# Fitting a helical minibinder to a LAGLIDADG endonuclease

An isoleucine with basic and aromatic neighbours offers a greasy foothold on this target, a bacterial homing endonuclease LAGLIDADG domain-containing protein. Facing it is a 93-residue minibinder. Every structure and outcome here comes from a prediction, and none from a lab measurement.

Target: MGIEIGSKIRNQVKVPDWIEDNLGYKKKCIRGLFDTDGCFYIDKHLIRGKVYRNAGMNFTNRSIPLLMFFKSVLTEIGFAPIQTSKYCVVLRKWSDIVRYFGEIGSSNSKHLNKFRAYATDRKGVREVK

Starting binder: DPKQTKKDRKDALESAKDTDKQFKDYAKDVKKIVKKKDPKVKKEIKKIMKKAVDRMLSAKEKMRIDPESVLKNYLKLEDAFDDFMNEVDRVLN

A model of the two together, with the target as the first chain:
């Protein structure tokens, strides 16, 4: 009985009301959501045999309340998140991604190390040679 | 740290030269692919490219005339090129 109730709550989990009233708590929640269910990825663009890179970061979650919370908080603080599918919100602007890691941050070393390595390697160069 | 800020601005100005060169190379290849597409695709790509060129030029000019905005406008330059690649992919599949 409790497992069924927990599953329904977990499938459509929402943030407690007291977090929604505090921007600092909202940022910590965003950080935790991305650290757990987010992905920083490198995208590739092929043209005439050349490969160019850029980046994105997404948050994928089956809980619509959590997905909307993630999108709305990012929008509130000046990011431009895009919902690309029913369960996925992305940041595609490099300026937003840089700002995210600087302002929100991450405690997930996989995300942080991948971002830092790419940012260092990129430095105005997108073509993979 | 003012010394670190000056270094970051100098690095951004140098990186912007690489970005501009790579954008021009990428745009040249886009133009070559588009020559073989129907007129509707050509028109949309030309619109997307003009928008990207205008954004790139605006960001470069602001980096030149306003040292305090160099880092901000460098990121706008990067965004313009990234958006261009994403939009080209959308149109050309």
């Amino acid at each position: 009985m409790g497992i069924e109730i927990g599953s329904k709550i977990r499938n459509q989990v929402k943030v407690p009301d007291w977090i929604e009233d505090n921007l600092g708590y909202k940022k910590k929640c965003i950080r935790g959501l991305f650290d757990t269910d987010g992905c920083f990825y490198i995208d590739k663009h092929l043209i005439r045999g050349k490969v160019y890179r850029n980046a994105g970061m997404n948050f994928t979650n089956r809980s619509i309340p959590l997905l909307m919370f993630f999108k709305s908080v990012l929008t509130e603080i000046g990011f431009a998140p895009i919902q690309t599918s029913k369960y996925c919100v992305v940041l595609r602007k490099w300026s937003d991604i840089v700002r995210y890691f600087g302002e929100i941050g991450s405690s997930n070393s996989k995300h942080l190390n991948k971002f830092r390595a790419y940012a260092t390697d990129r430095k105005g160069v997108r073509e993979v040679k | 740290d003012p010394k670190q800020t000056k270094k970051d601005r100098k690095d951004a100005l140098e990186s912007a030269k690489d970005t501009d060169k790579q954008f021009k190379d990428y745009a040249k290849d886009v133009k070559k692919i588009v020559k073989k597409k129907d007129p509707k695709v050509k028109k949309e790509i030309k619109k997307i490219m003009k928008k990207a060129v205008d954004r790139m030029l605006s960001a470069k000019e602001k980096m030149r005339i306003d040292p305090e905005s160099v880092l901000k406008n460098y990121l706008k330059l990067e965004d313009a090129f990234d958006d261009f690649m994403n939009e080209v992919d959308r149109v050309l599949n």

Each mutant is built on and compared with the parent, meaning the best design so far. Changed residues are always the binder's, and the partners they touch are the target's.

## The contact faces of helices 1 and 3

The first mutant changes glutamine 22 to tryptophan and methionine 85 to tryptophan. Gln22 hydrogen-bonds to the backbone of target Arg126 and Glu127, while Met85 rests against His45, Tyr52, Asn54 and Arg126. The pair is predicted to leave the binder far less able to bind. No reliable binding arrangement emerges, perhaps because one or both rings are too bulky.

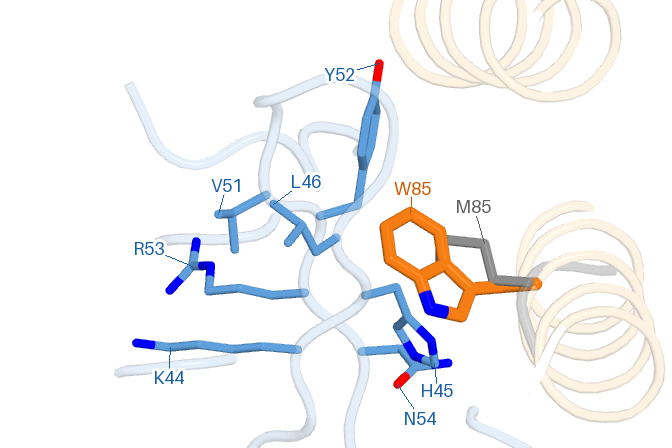
Methionine 85 to tryptophan, overlaid on the parent's pose near target His45, Tyr52 and Asn54, with the old side chain gray, the new orange and the target blue. In every panel, a dashed line is a polar contact in that particular model; some don't hold up in repeat predictions, and the text doesn't count them.

Next come glutamine 22 to phenylalanine, aspartate 29 to glutamate and tyrosine 74 to leucine. Gln22 and Tyr74 bond to target backbone, and Asp29 pairs with Arg48 and Lys50. Modelling suggests that the binder loses much of its affinity. Glu29 keeps the salt bridges, but Phe22 only grazes Tyr52 and Leu74 finds no lasting partner, so the missing hydrogen bonds may be responsible.

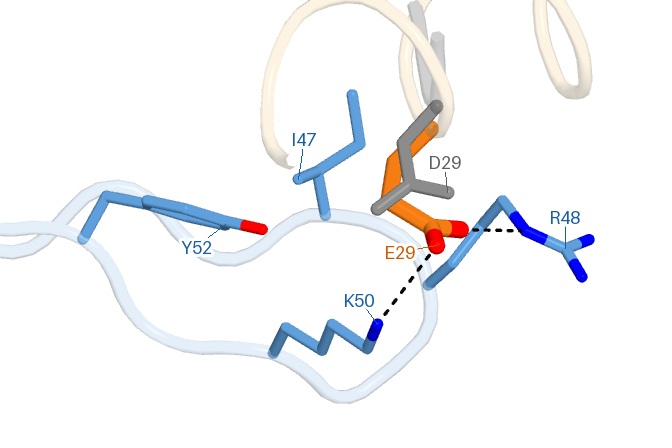
Aspartate 29 to glutamate beside target Ile47, Arg48 and Lys50.

Another mutant combines threonine 19 to glutamine, glutamate 78 to valine and aspartate 79 to glycine. Thr19 shares a backbone hydrogen bond with target Gly124, Glu78 pairs with Arg122 and Arg126, and Asp79 bonds to Trp94 and Ser95. Swapped into the parent, these changes severely impair predicted binding. Placement becomes uncertain, possibly because polar anchors go while glycine loosens helix 3.

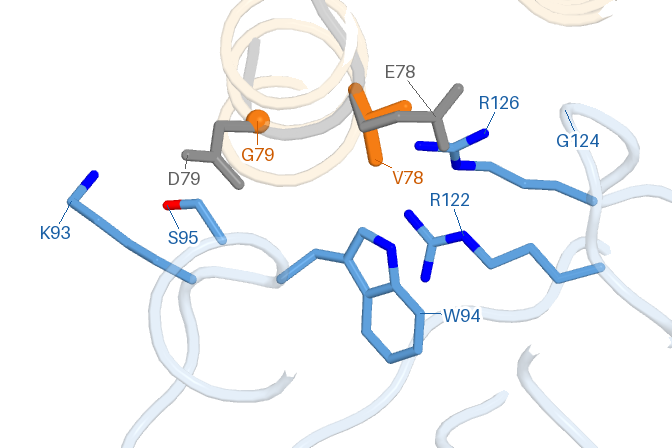
Glutamate 78 to valine and aspartate 79 to glycine, overlaid on the parent's pose near target Trp94, Ser95, Arg122 and Arg126.

Now take aspartate 25 to tryptophan, isoleucine 33 to leucine and aspartate 89 to glutamate. Asp25 brushes target Tyr52, Ile33 leans on Ile47 and Arg48, and Asp89 hydrogen-bonds to His45. The prediction is a large affinity loss. With no trustworthy complex to inspect, the cause stays open, and the starting design remains the parent.

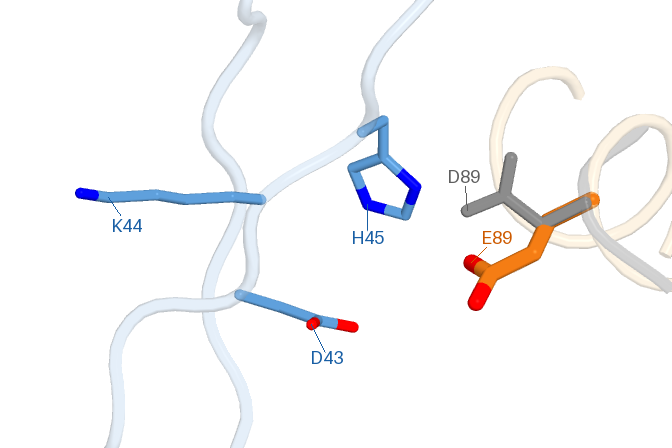
Aspartate 89 to glutamate, overlaid on the parent's pose near target Asp43, Lys44 and His45.

## Around target Arg92 and Trp94

Glutamate 78 to asparagine stands alone. Besides its salt bridges, this helix 3 glutamate lies against target Trp94. Relative to the parent, computed affinity increases, and the change is kept. The binder shifts: Asn78 meets Arg92, binder Gln4 and Asp8 reach target Lys71, and Asp8 bonds to the Gln83 backbone, while binder Gln22 gives up its backbone partners. A short, neutral amide probably frees the binder to settle more favorably.

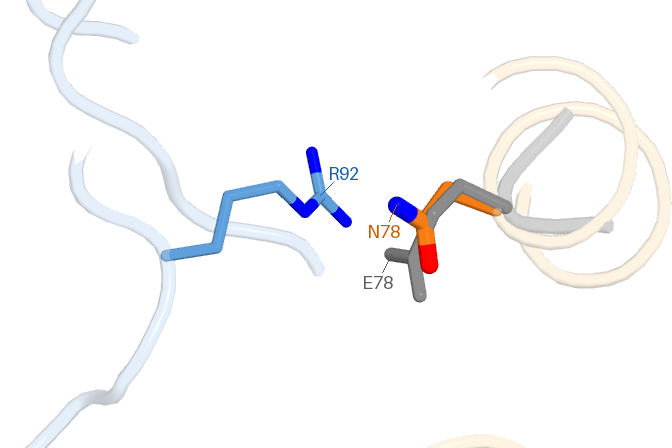
Glutamate 78 to asparagine beside target Arg92, with the old binder overlaid on the new pose.

The following mutant carries tyrosine 74 to threonine, asparagine 78 to glutamate and methionine 85 to glutamine. Tyr74 now touches target Ile82, Thr84 and Arg92, Asn78 touches Arg92, and Met85 touches His45. This would seem to leave predicted affinity much lower. Thr74 disengages, Gln85 stays on His45, and Glu78 rejoins Arg122 as the Lys71 contacts vanish. The glutamate may pull the binder back toward its old seat, though it is not tested alone here.

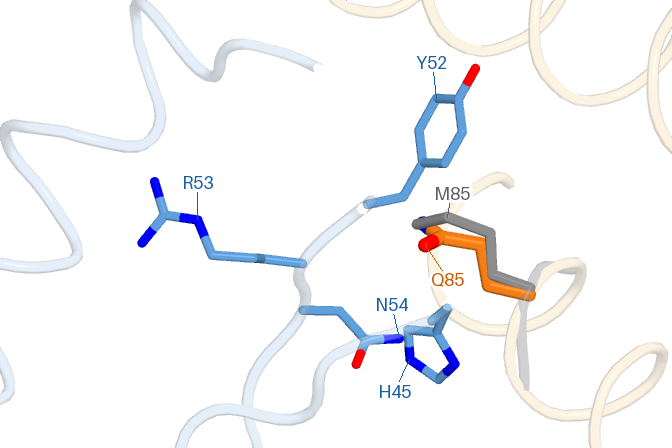
Methionine 85 to glutamine near target His45 and Asn54, with the old binder overlaid on the new pose.

Next are proline 2 to phenylalanine, serine 15 to histidine and asparagine 86 to lysine. Pro2, in the N-terminal loop, has no regular partner, while Ser15 skims target Ile82 and Asn86 skims His45. This mutant is predicted to bind better and becomes the parent. Phe2 lies along Gln83 through Lys86 of the target, His15 reaches Arg92 and Lys93, and the binder's Lys86 stays peripheral. The rings plausibly add buried surface, but neither is isolated.

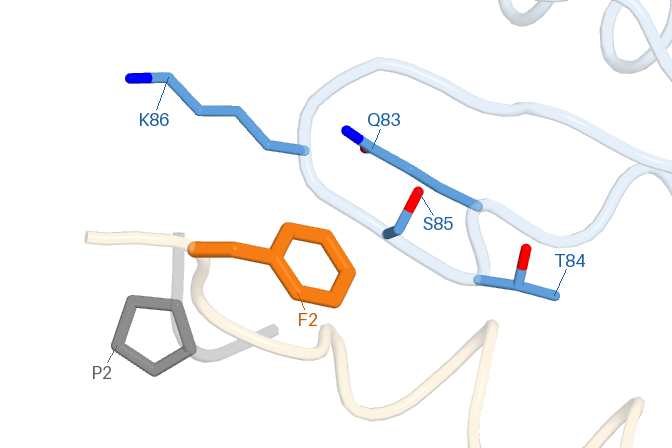
Proline 2 to phenylalanine beside target Gln83 through Lys86, with the old binder overlaid on the new pose.

Histidine 15 to glutamate and asparagine 78 to tryptophan both replace neighbours of target Arg92. Modelling suggests a steep loss of affinity. The binder moves, with Glu15 bonding to Trp94 and Ser95, Trp78 lying on Asn54 and Arg92, and Phe2 leaving the target strand it rested on. The new contacts apparently cannot pay for the displacement.

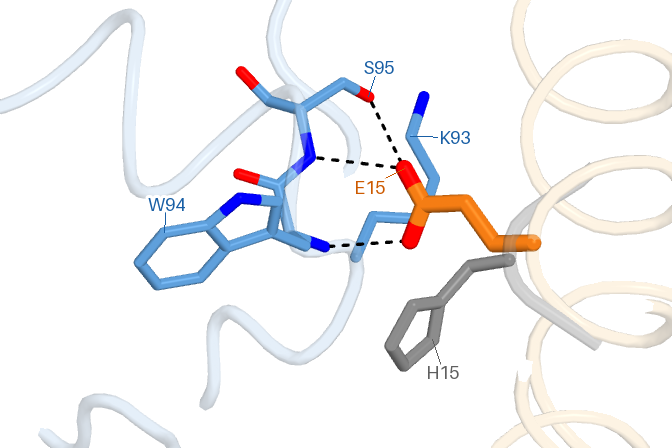
Histidine 15 to glutamate near target Lys93, Trp94 and Ser95, with the old binder overlaid on the new pose.

## The target's His45 to Asn54 stretch

Methionine 85 to threonine shortens the helix 3 side chain resting on target His45. In the parent, this change impairs predicted binding. Thr85 gains hydrogen bonds to His45 and Asn54, while binder Asp82 loses its salt bridge to Arg92. A long, flexible, nonpolar chain may fit here better than a short polar one.

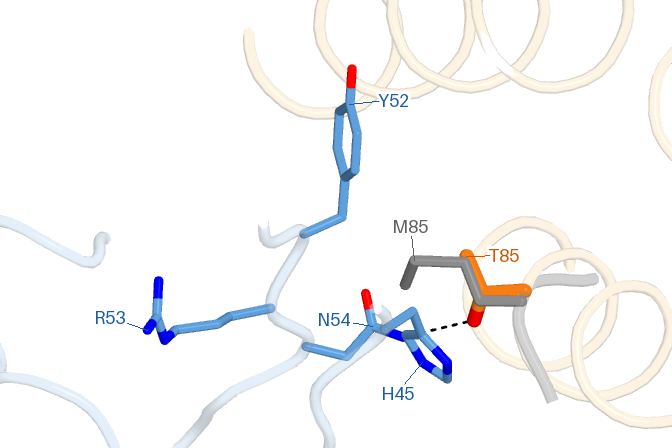
Methionine 85 to threonine beside target His45 and Asn54.

Then come aspartate 29 to glutamate, lysine 37 to tyrosine and lysine 86 to leucine. Asp29 bonds to target Tyr52 as well as Arg48 and Lys50, loop residue Lys37 is free, and binder Lys86 grazes Asp43 and His45. The predicted result is an affinity loss. Tyr37 finds Lys129 and Leu86 remains marginal, but Glu29 lacks the Tyr52 bond and binder Asp89 loses its bond to His45. Those losses may outweigh the added packing.

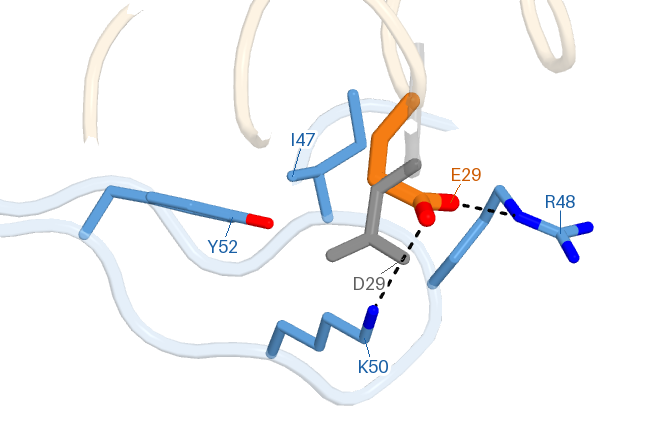
Aspartate 29 to glutamate among target Arg48, Lys50 and Tyr52.

Lysine 32 to leucine removes a positive charge on helix 1 that sits against target Arg48. Computed affinity is about maintained, and the parent stays. Leu32 still touches Arg48, which suggests that the repulsion costs little.

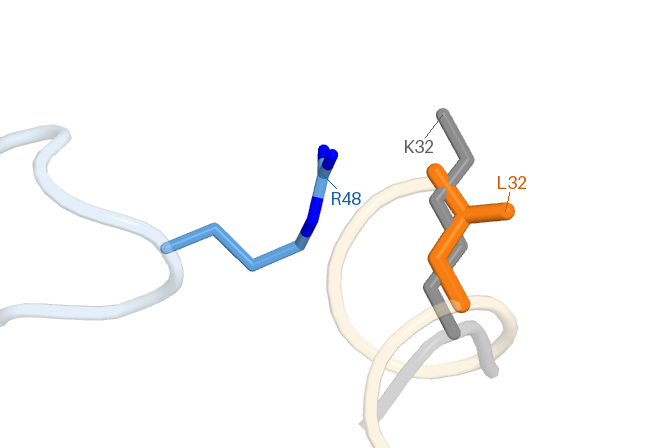
Lysine 32 to leucine beside target Arg48.

A related mutant has aspartate 1 to histidine, histidine 15 to methionine and lysine 32 to glutamate. Asp1 pairs with target Lys86, His15 contacts Arg92 and Lys93, and Lys32 adjoins Arg48. Expected affinity seems to remain about where it was, so none is kept. His1 lets go, Met15 takes over the histidine's packing, and Glu32 touches Arg48 without a salt bridge. These positions look tolerant, unless their effects cancel.

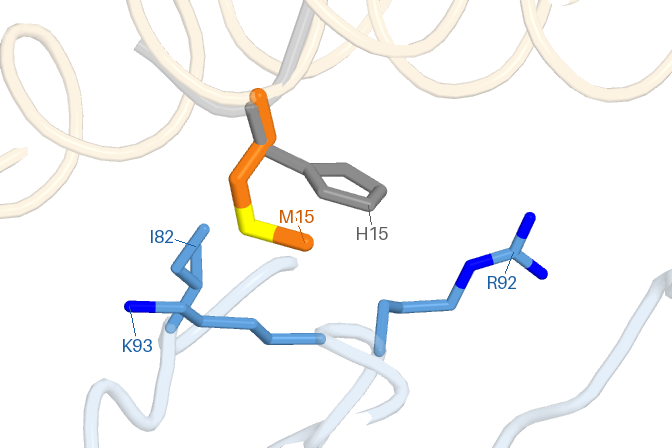
Histidine 15 to methionine near target Ile82, Arg92 and Lys93.

## Helix 3 and the target's Ile82 patch

Consider leucine 71 to valine with tyrosine 74 to aspartate. Leu71 only skims target Ile82 through Thr84, while Tyr74 rests on Ile82. The mutant is expected to bind about as well as the parent, which stays. Val71 settles onto Ile82 and Thr84, and Asp74 pairs with Arg92 as binder Asp82 releases it, possibly an even trade.

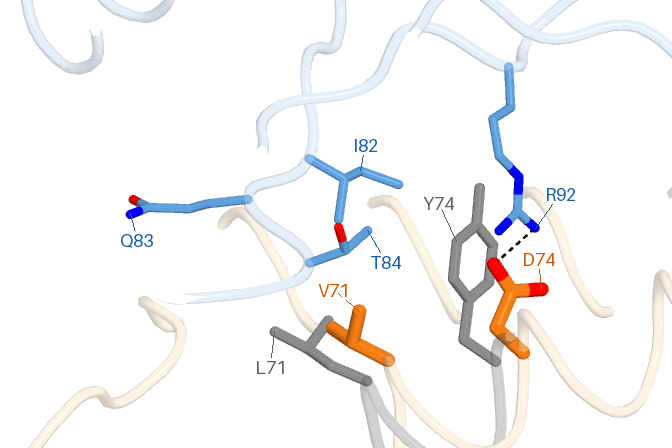
Leucine 71 to valine and tyrosine 74 to aspartate near target Ile82, Thr84 and Arg92.

Leucine 92 to valine alters the end of helix 3, where the leucine has no consistent partner. Modelling suggests that the binder roughly retains its affinity, and the parent stands. Val92 is equally detached, which probably explains the indifference.

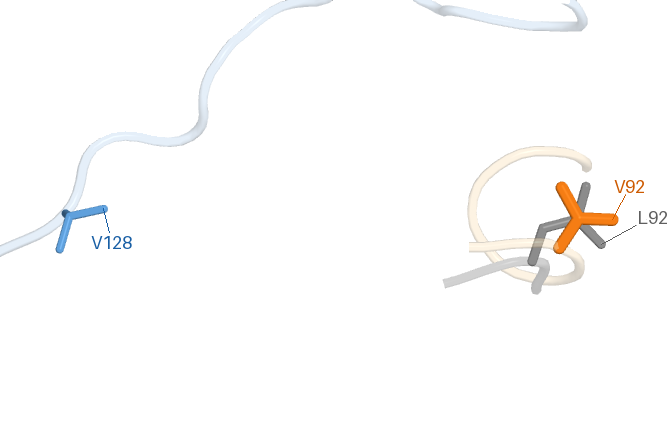
Leucine 92 to valine, shown with target Val128.

Aspartate 11 to asparagine is paired with leucine 71 to valine. Asp11, on helix 1, touches target Ile82, which Leu71 only brushes. Together the changes boost predicted binding, and both carry forward. Asn11 contacts Ala80 and Ile82 and bonds to the Pro81 backbone, while Val71 meets Ile82 and Thr84. An amide can donate a hydrogen bond that a carboxylate cannot, a plausible benefit, although Asn11 is never tried alone.

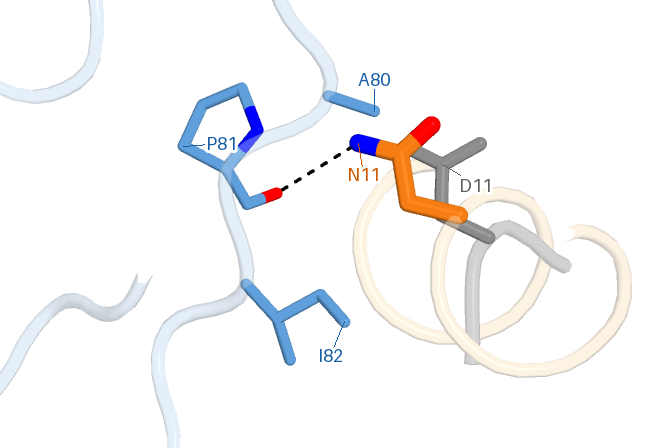
Aspartate 11 to asparagine beside target Ala80, Pro81 and Ile82.

Next come glutamine 4 to leucine, asparagine 11 to leucine and asparagine 78 to aspartate. Gln4 and Asn11 bond to target backbone at Gln83 and Pro81 respectively, and Asn78 lies against Arg92. The prediction is a heavy affinity loss. Asp78 pairs with Arg92 and Lys129, but neither leucine keeps its predecessor's hydrogen bond, and binder His15 leaves Arg92 and Lys93. Extra salt bridges apparently do not compensate.

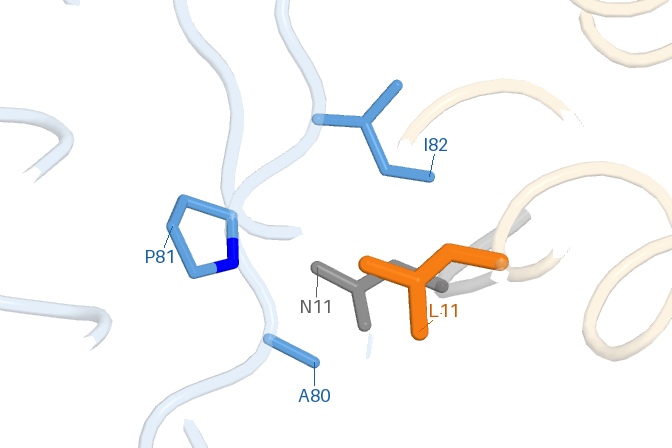
Asparagine 11 to leucine beside target Ala80, Pro81 and Ile82.

## The rings of target Tyr52 and His45

Tyrosine 26 to phenylalanine removes the hydroxyl from a helix 1 ring lying on target Ile47 and Tyr52. Modelled affinity is essentially maintained, and the parent stays. Phe26 keeps both partners, so the ring probably does the work.

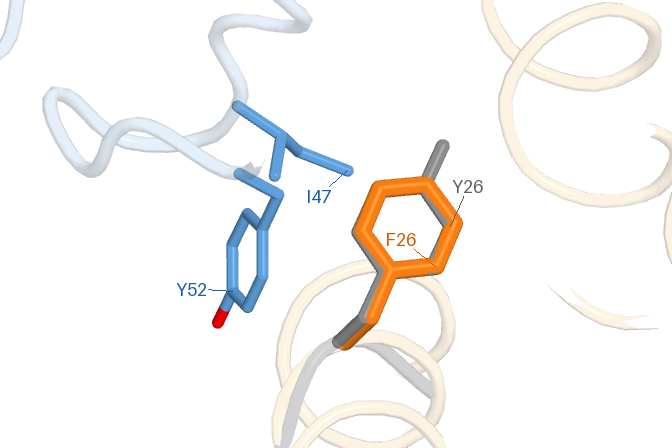
Tyrosine 26 to phenylalanine beside target Ile47 and Tyr52.

Methionine 85 to histidine again replaces a side chain resting on target His45. It would seem to leave predicted affinity lower. His85 keeps that contact, but binder Asp82 no longer packs against Asn54. As with threonine, a more polar, less adaptable side chain may unsettle its neighbours.

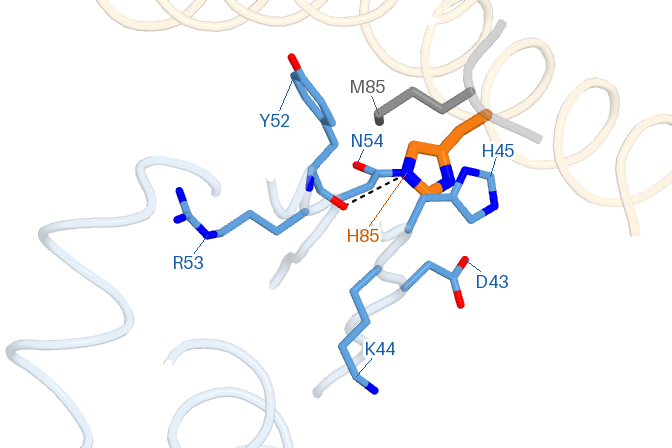
Methionine 85 to histidine near target His45, Tyr52 and Asn54.

## The whole interface

The best design carries proline 2 to phenylalanine, aspartate 11 to asparagine, serine 15 to histidine, leucine 71 to valine, glutamate 78 to asparagine and asparagine 86 to lysine. It is predicted to bind far better than the start, with a confidently modelled interface.

Final binder: DFKQTKKDRKNALEHAKDTDKQFKDYAKDVKKIVKKKDPKVKKEIKKIMKKAVDRMLSAKEKMRIDPESVVKNYLKLNDAFDDFMKEVDRVLN

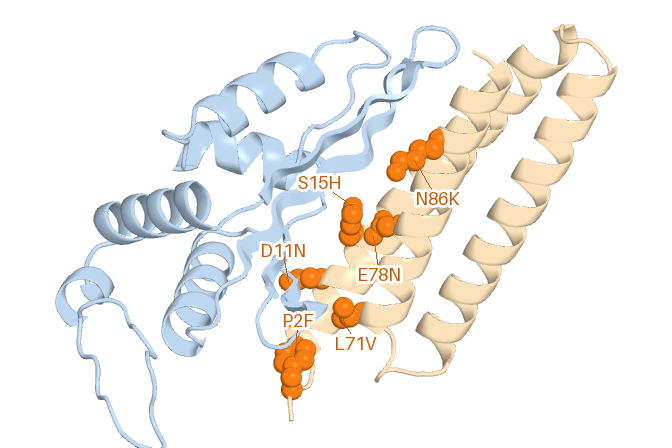
The final complex, with the target pale blue, the binder pale orange and side chains that differ from the start as orange spheres.

The predictions favor a binder that spans the target's Ile47 and Ile82 patches. Around Ile47, that means an aromatic ring at binder position 26, nonpolar Val30 and Ile33, and Asp29 pairing with target Arg48 and Lys50. Around Ile82, it means packing from binder Phe2, Val71 and Tyr74, plus hydrogen bonds to target backbone from Gln4, Asp8 and Asn11. Most of these roles are inferred from contacts or combined changes.

The clearest preferences are for neutral asparagine over glutamate at binder position 78, and for methionine over threonine or histidine at 85. Nearby, binder Asp82 and Asp89 supply polar contacts to target Asn54, Arg92 and His45, while binder positions 32 and 92 look forgiving. The predictions argue against adding acids simply because the target is basic, and against trading backbone hydrogen bonds for hydrophobic bulk.